Designing a minibinder for holo-[acyl-carrier-protein] synthase

The target is holo-[acyl-carrier-protein] synthase from Pseudomonadota.

Target sequence: MIIGLGSDICNIRRVEKAYERFGGRFLARCFGAEERRELDAIGGDKARFTASLAKRFAAKEAFVKALGTGFAHGISWAEIEVVHLPGGRPAFRVSGQAEAVLRKIIPASRLWLSLSDDYPLAQAVVIIESC

Starting binder sequence: SNEFIEKVIDQFIIRLYIEPNLEEFAEELKKELKKNKEDVIEKIANKKKFLSEDAEEISKKSVEIAQEFIDYLISKLSEELREKAKKVAEKLLN

Folding the sequences together gives this model.
């Protein structure tokens, strides 16, 4: 059963500005270790890198909307990781306080994620399904 | 700890940069943070002295300390910007 639905649209230019302003601190505060490894692998393609940042940011916002709690109780963006499965499909890896809140609402869940971008916009859609 | 409080504050300021029409406010808060960060964090942390006993209780106290620091930063803003900043802080901490 679908128990939550969230979507978010994020402006790539604003995320790029935040990254330019905060540098590595932006990455460390907002993206988990696995996400940072994936972002590092993009290399020097700035347009692809900043679109990836924005899509991931939109995904975290959409996840929290689907959860229905916001970022309450110290949930961190870094705890809601976007990772890519073999074949390139995006998926969530949830840890820490975000995982604790998710499990408190739904002990066993399946998370669905779809990402797209069309400069300057990035979009994410999240579905939380009970198992 | 001061590391957790700094993390929450950084995320709040970063979130403001990404919100439409709040960049100027984010710049003002970043300047205030740079000027007073260590003194304010230390003062608030001393008021909230708390030994590491229970993970849930530690998390709750750390959020309270971060909220007080964010409220302090908001109080340094113009009245118009305060209302916008309060909305962002509520989404982040509540």
């Amino acid at each position: 059963m679908i128990i939550g639905l969230g979507s978010d649209i994020c402006n790539i230019r604003r995320v790029e500005k935040a990254y330019e302003r905060f540098g590595g601190r932006f990455l460390a505060r907002c993206f988990g270790a696995e996400e940072r490894r994936e972002l590092d692998a993009i290399g020097g393609d700035k347009a692809r890198f900043t679109a990836s940042l924005a899509k991931r940011f939109a995904a975290k916002e959409a996840f929290v909307k689907a959860l229905g709690t916001g970022f309450a109780h110290g949930i961190s963006w870094a705890e809601i990781e976007v990772v890519h499965l073999p074949g390139g499909r995006p998926a969530f890896r949830v840890s820490g306080q975000a995982e604790a809140v998710l499990r408190k609402i739904i002990p066993a869940s399946r998370l669905w994620l779809s990402l797209s971008d069309d400069y300057p916009l990035a979009q994410a859609v999240v579905i939380i399904e009970s198992c | 700890s001061n590391e957790f409080i700094e993390k929450v504050i950084d995320q709040f300021i970063i979130r403001l940069y990404i919100e439409p029409n709040l960049e100027e406010f984010a710049e003002e808060l970043k300047k205030e943070l740079k000027k007073n960060k260590e003194d304010v964090i230390e003062k608030i942390a001393n008021k909230k002295k708390f030994l590491s006993e229970d993970a849930e209780e530690i998390s709750k106290k750390s959020v309270e300390i971060a909220q007080e620091f964010i409220d302090y930063l908001i109080s340094k803003l113009s009245e118009e910007l305060r209302e916008k900043a309060k909305k962002v802080a509520e989404k982040l901490l509540n």

Every structure and binding change here is a computational prediction, not a measurement.

Problem: Q11, in the binder's first helix, hydrogen-bonds to target S76 and rests against S76 and W77. What does Q11→M do?

Solution: It is predicted to boost binding and is kept. Methionine loses the hydrogen bond but lies against target R29, C30 and W77. A flexible nonpolar chain probably suits this patch better than an amide.

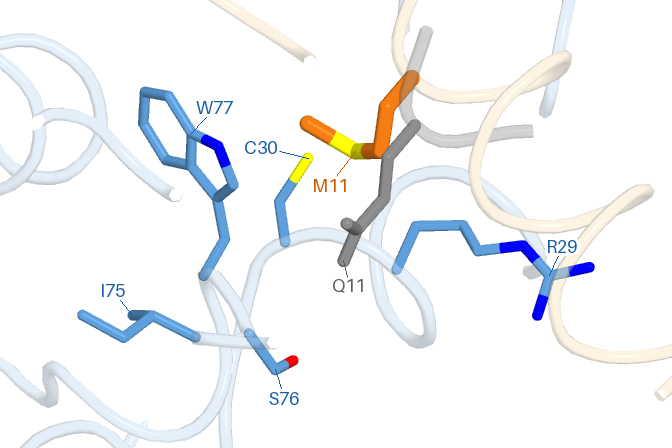
Q11→M near target R29, C30, S76 and W77, with the old side chain gray, the new one orange and target residues blue. Only one of the repeated predictions is pictured each time, with dashes for its possible hydrogen bonds; the text follows the consensus of the predictions, so the two can differ.

Problem: Binder Y17, in the first helix, contacts target K17, A18, R21 and F22, while E19, in the following loop, grazes target R14. How do Y17→E and E19→Q fare together?

Solution: The pair is predicted to be very harmful and is dropped. No reliable binding pose emerges. Losing the aromatic ring may matter, but neither substitution is isolated.

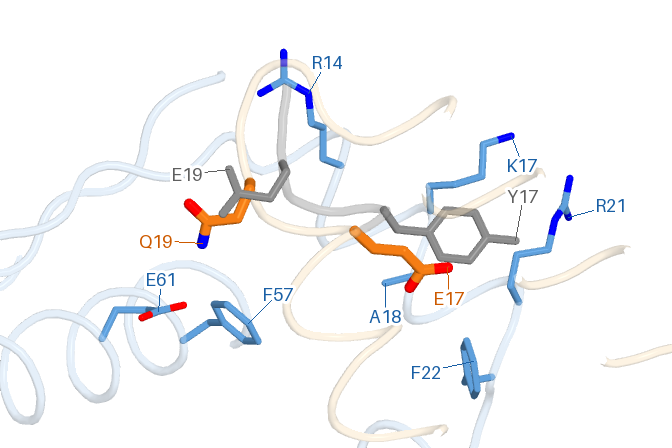
Y17→E and E19→Q, overlaid on the earlier pose, near target R14, K17, R21 and F22.

Problem: Binder E23, in the second helix, forms a salt bridge with target K17. What if E23→D accompanies Y17→K, replacing the ring beside target R21 and F22?

Solution: Predicted binding diminishes sharply, and the candidate is discarded. Its placement is uncertain. Lysine may be repelled by target K17 and R21, and the shorter aspartate may miss its partner.

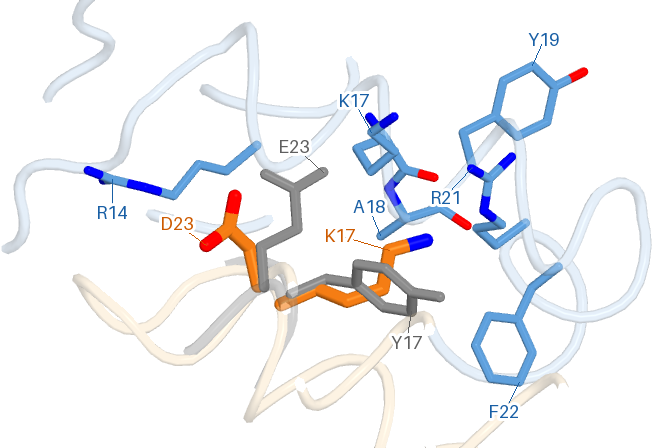
Y17→K and E23→D, overlaid on the earlier pose, near target K17, R21 and F22.

Problem: Binder E19 only brushes target R14. What happens with E19→D alone?

Solution: This is predicted to be very harmful, so E19 stays. The model finds no convincing pose, and so faint a contact does not explain the loss.

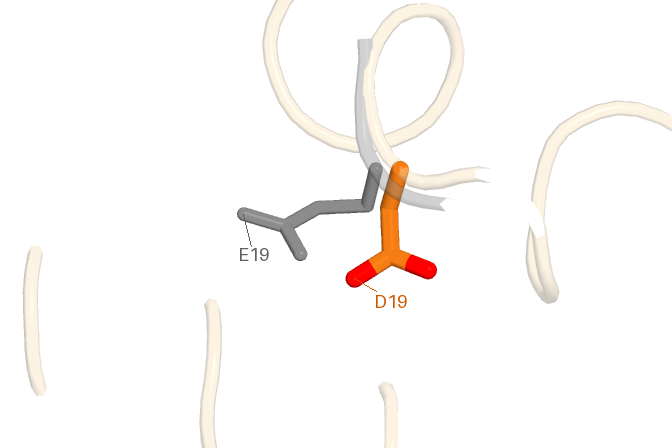
E19→D, with no target residue close enough to be drawn.

Problem: Binder K7, in the first helix, leans on target R29, and L92, in the fourth, just reaches target F71. What follows from K7→E with L92→Y?

Solution: The pair is predicted to be helpful, and both carry forward. E7 stays against R29 and adds a hydrogen bond to target S76, while Y92 makes no lasting contact. Binder F4 also settles onto target G74 and S76, and binder E6 pairs with R29. An acid beside arginine plausibly helps, though the credit cannot be divided.

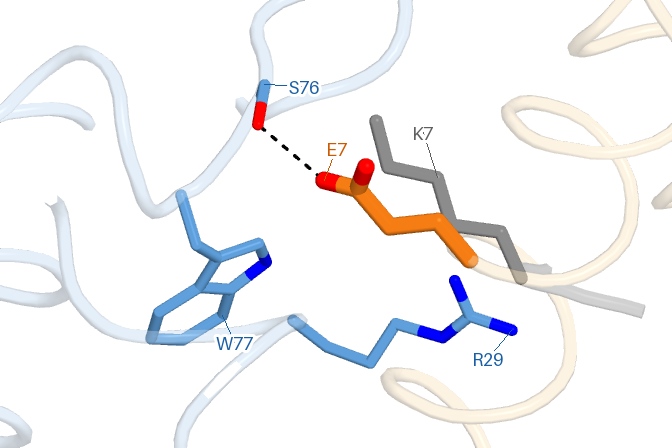
K7→E near target R29, S76 and W77.

Problem: Binder I18, in the first helix, nestles against target V15, A18 and F57, its backbone hydrogen-bonding to target R14. Binder E27, in the second helix, forms a salt bridge with target R21. How does I18→A with E27→I compare?

Solution: It is predicted to diminish binding greatly and is set aside. No dependable pose remains. Alanine may leave a nonpolar hollow unfilled, but the acid disappears at the same time.

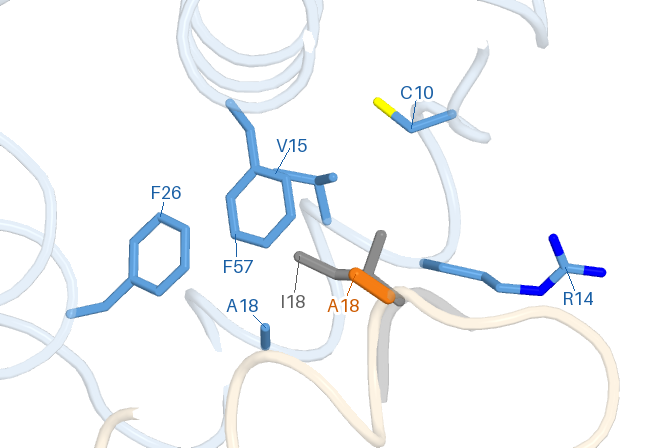
I18→A near target V15, A18, F26 and F57.

Problem: Binder Y17 still covers target K17, A18, R21 and F22. What does Y17→E do by itself?

Solution: The prediction is a large loss of binding, so tyrosine stays. Glutamate forms a salt bridge with R21 but gives up the ring's packing. Since the lysine candidate also fares badly, this site probably needs a broad surface more than a charge.

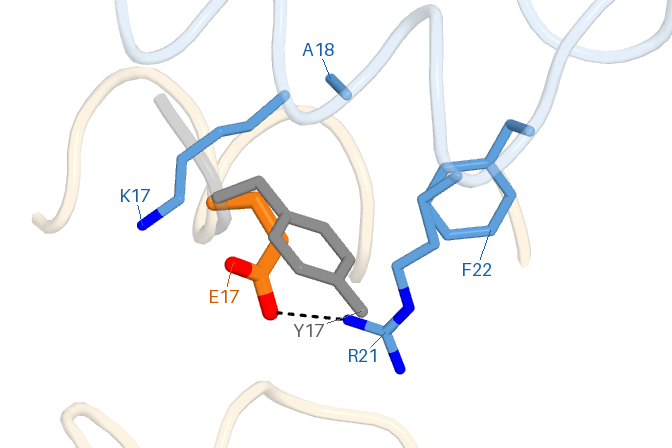
Y17→E near target K17, A18, R21 and F22.

Problem: In the best design so far, binder E19 sits near the like-charged target E61, and A89, in the fourth helix, has no stable target contact. What about E19→D with A89→R?

Solution: Together they are predicted to boost binding, and both are kept. D19 grazes target R14, and R89 has no lasting contact. Relief of repulsion from E61 is possible, but E19→D alone is strongly unfavorable in the earlier design. The difference could lie in R89 or in the substitutions adopted since, and the contacts do not settle it.

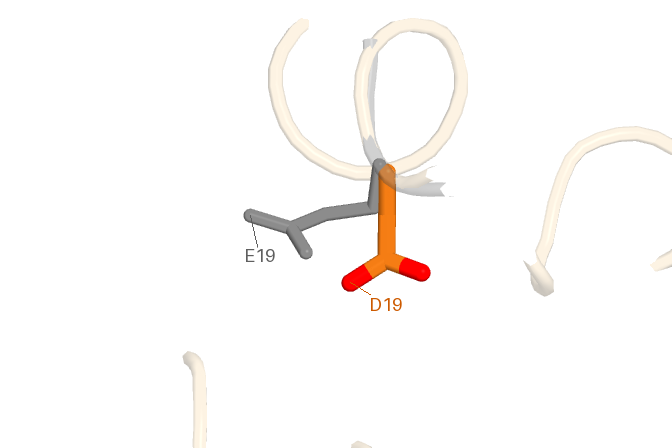
E19→D, with no target residue near enough to appear.

Problem: Binder E7 touches target R29 and hydrogen-bonds to S76, while binder M11 contacts target R29, C30 and W77. What comes of E7→W with M11→I?

Solution: This candidate is predicted to be harmful and is not kept. W7 lies against target R29 and A78 without the S76 bond, and I11 no longer reaches C30. Binder F4 also loses its packing. Either substitution could be responsible.

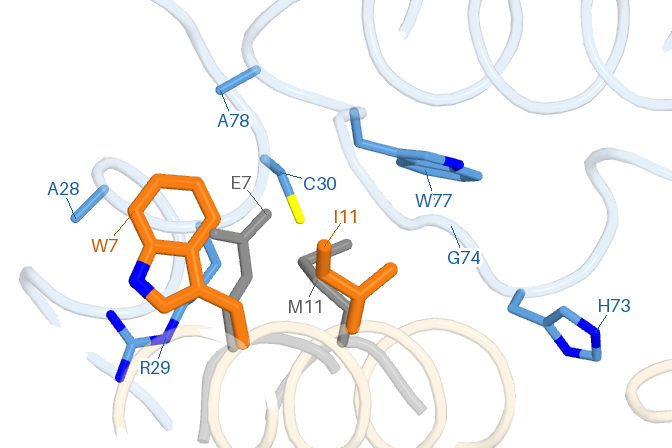
E7→W and M11→I near target R29, C30, W77 and A78.

Problem: Binder E3, early in the first helix, forms a salt bridge with target R29. How does E3→L affect binding?

Solution: It is predicted to be harmless but brings no gain, so E3 remains. Leucine scarcely meets R29. The bridge may be dispensable because binder E6 and D10 also pair with that arginine.

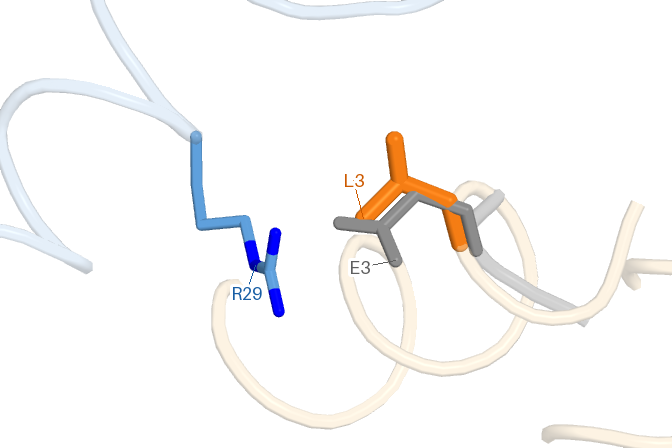
E3→L near target R29.

Problem: Binder M11 rests on target R29, C30 and W77. What does the reversal M11→Q do in the best design so far?

Solution: Predicted binding falls steeply, and methionine stays. Glutamine hydrogen-bonds to target S76 and the backbone of R29 but loses C30. These bonds probably fail to repay the cost of taking an amide out of water, which agrees with the first candidate.

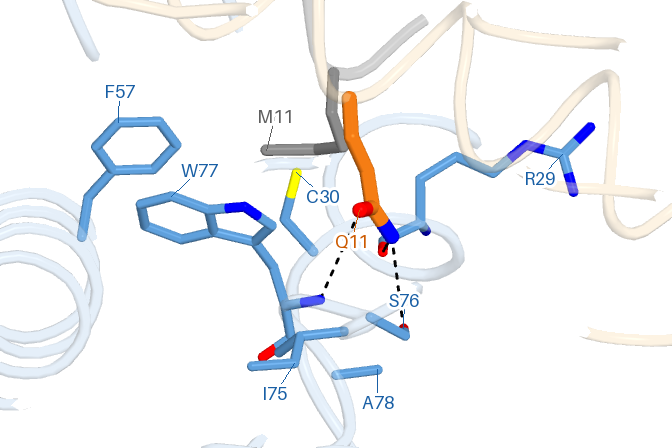
M11→Q near target R29, C30, S76 and W77.

Problem: Binder R15, in the first helix, lies against target F57, F71 and W77 and forms a salt bridge with E61. What is the effect of R15→Y?

Solution: It is predicted to be very harmful and is rejected. Tyrosine still contacts F57 and W77 and hydrogen-bonds to E61, but loses F71. A neutral hydroxyl seems a poor replacement for the charge pair.

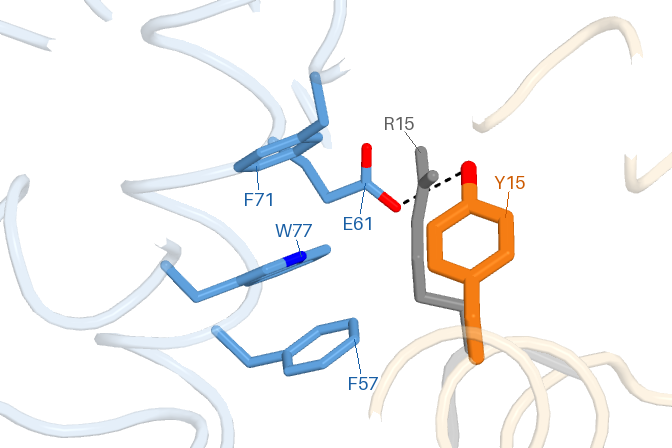
R15→Y near target F57, E61, F71 and W77.

Problem: With binder R15 again starting among those aromatic rings and paired with target E61, what does R15→M do?

Solution: This too is predicted to diminish binding greatly, so arginine stays. Methionine touches target F57 and W77 but neither E61 nor F71. Both replacements suggest that the site wants a positive charge as well as packing.

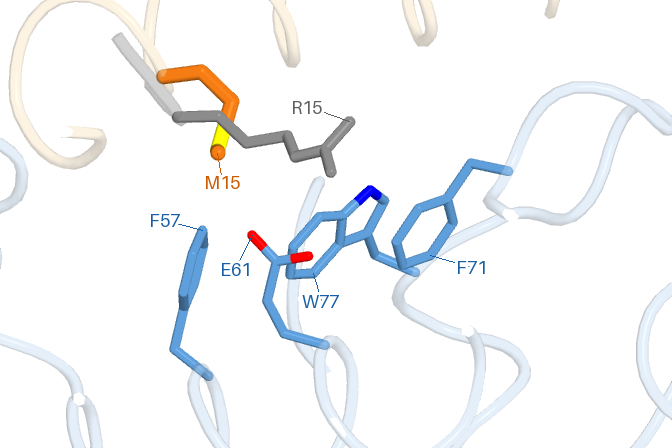
R15→M near target F57, E61, F71 and W77.

Problem: Binder E7 contacts target R29 and S76, and the backbone of binder P20, in the loop, hydrogen-bonds to target R14. How do E7→K and P20→S fare?

Solution: A large drop in binding is predicted, and neither is kept. S20 retains the backbone bond and rests on R14, while K7 loses the S76 bond and puts a positive charge beside R29. Repulsion or a looser loop could each contribute.

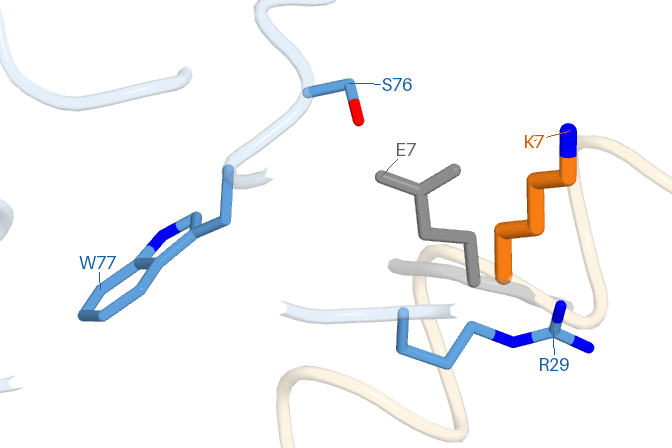
E7→K near target R29, S76 and W77.

Problem: Binder E7 lies along target R29 and hydrogen-bonds to S76. What happens with E7→L alone?

Solution: Leucine is predicted to be very harmful, so E7 stays. It still touches R29 but cannot bond to S76. This isolates position 7 and suggests that its acidic tip matters beyond simple packing.

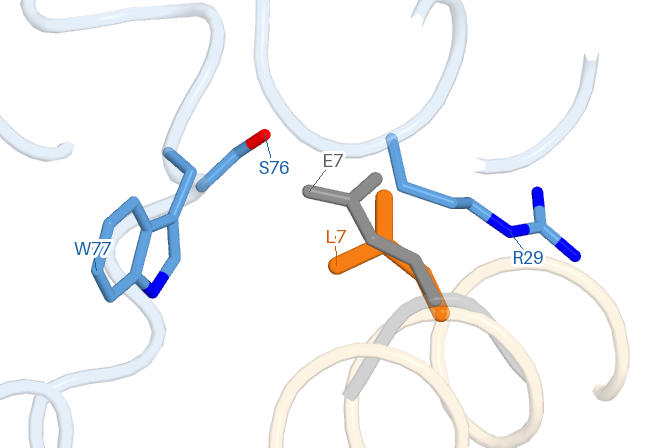
E7→L near target R29, S76 and W77.

Problem: Starting again from binder E7 at target R29 and S76, and binder P20 at target R14, what do E7→D and P20→Q do?

Solution: They are predicted to diminish binding and are dropped. D7 keeps both the R29 contact and the S76 bond, while Q20 loses the backbone bond and only skims R14. The loss is milder than with lysine or leucine at position 7, consistent with a preference for an acid, but either substitution could cause it.

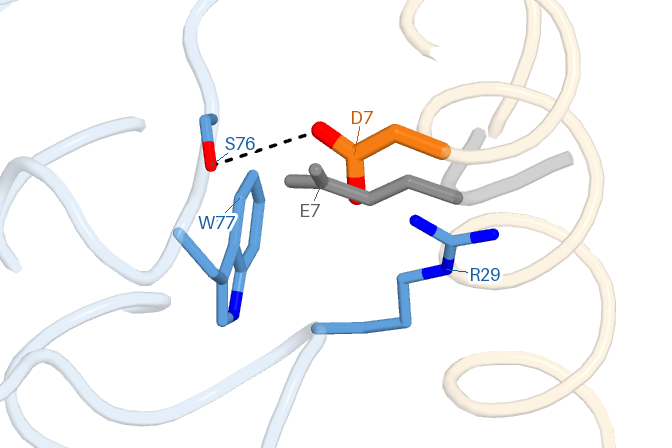
E7→D near target R29, S76 and W77.

Problem: Binder E27 forms a salt bridge with target R21. What does E27→I do alone?

Solution: Predicted binding is essentially unchanged, and E27 is retained. Isoleucine has no stable target contact, so the bridge appears expendable. That points to I18→A as the likelier cause of the earlier paired loss, although the surrounding design has since changed.

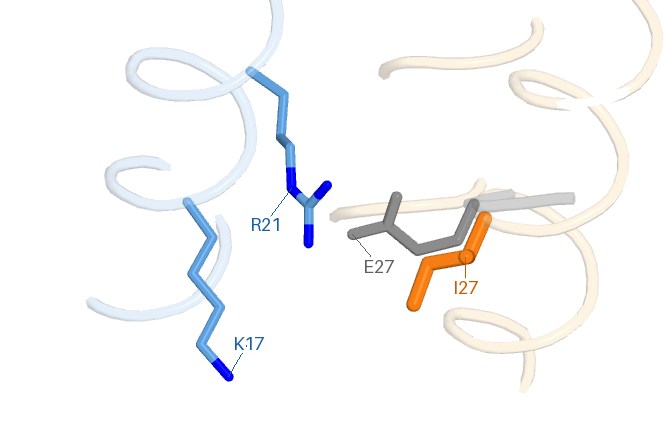
E27→I near target K17 and R21.

The best design overall carries K7→E, Q11→M, E19→D, A89→R and L92→Y. It is predicted to bind far better than the starting design, with a confidently modelled interface.

Final binder sequence: SNEFIEEVIDMFIIRLYIDPNLEEFAEELKKELKKNKEDVIEKIANKKKFLSEDAEEISKKSVEIAQEFIDYLISKLSEELREKAKKVREKYLN

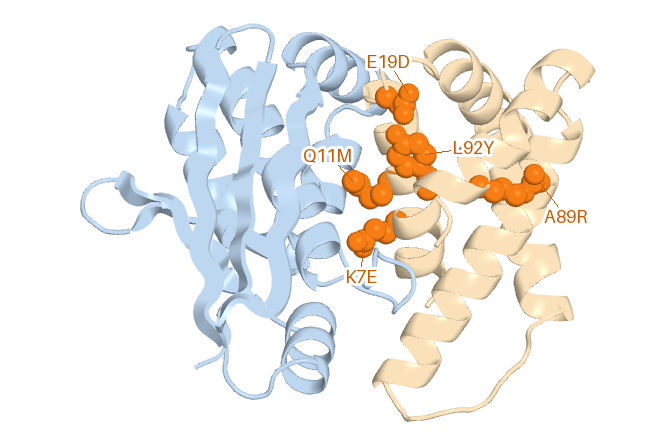
The whole final complex, with the target pale blue, the binder pale orange and side chains that differ from the start as orange spheres.

The predictions favor an interface carried by the binder's first helix. They call for glutamate at binder position 7, beside target R29 and S76, and methionine at 11, against target C30 and W77. At 15 they favor arginine, which pairs with target E61 among aromatic rings, and at 17 tyrosine, spread over target A18, R21 and F22. A sizeable nonpolar side chain at 18, facing target V15 and F57, also seems preferred, though that evidence is indirect.

The salt bridges from binder E3 and E27 each appear optional, while the separate contributions of binder positions 19, 20, 89 and 92 remain unresolved. The predictions argue against losing the acid at 7, placing an amide at 11, removing the positive charge at 15 or trading the ring at 17 for a charged side chain.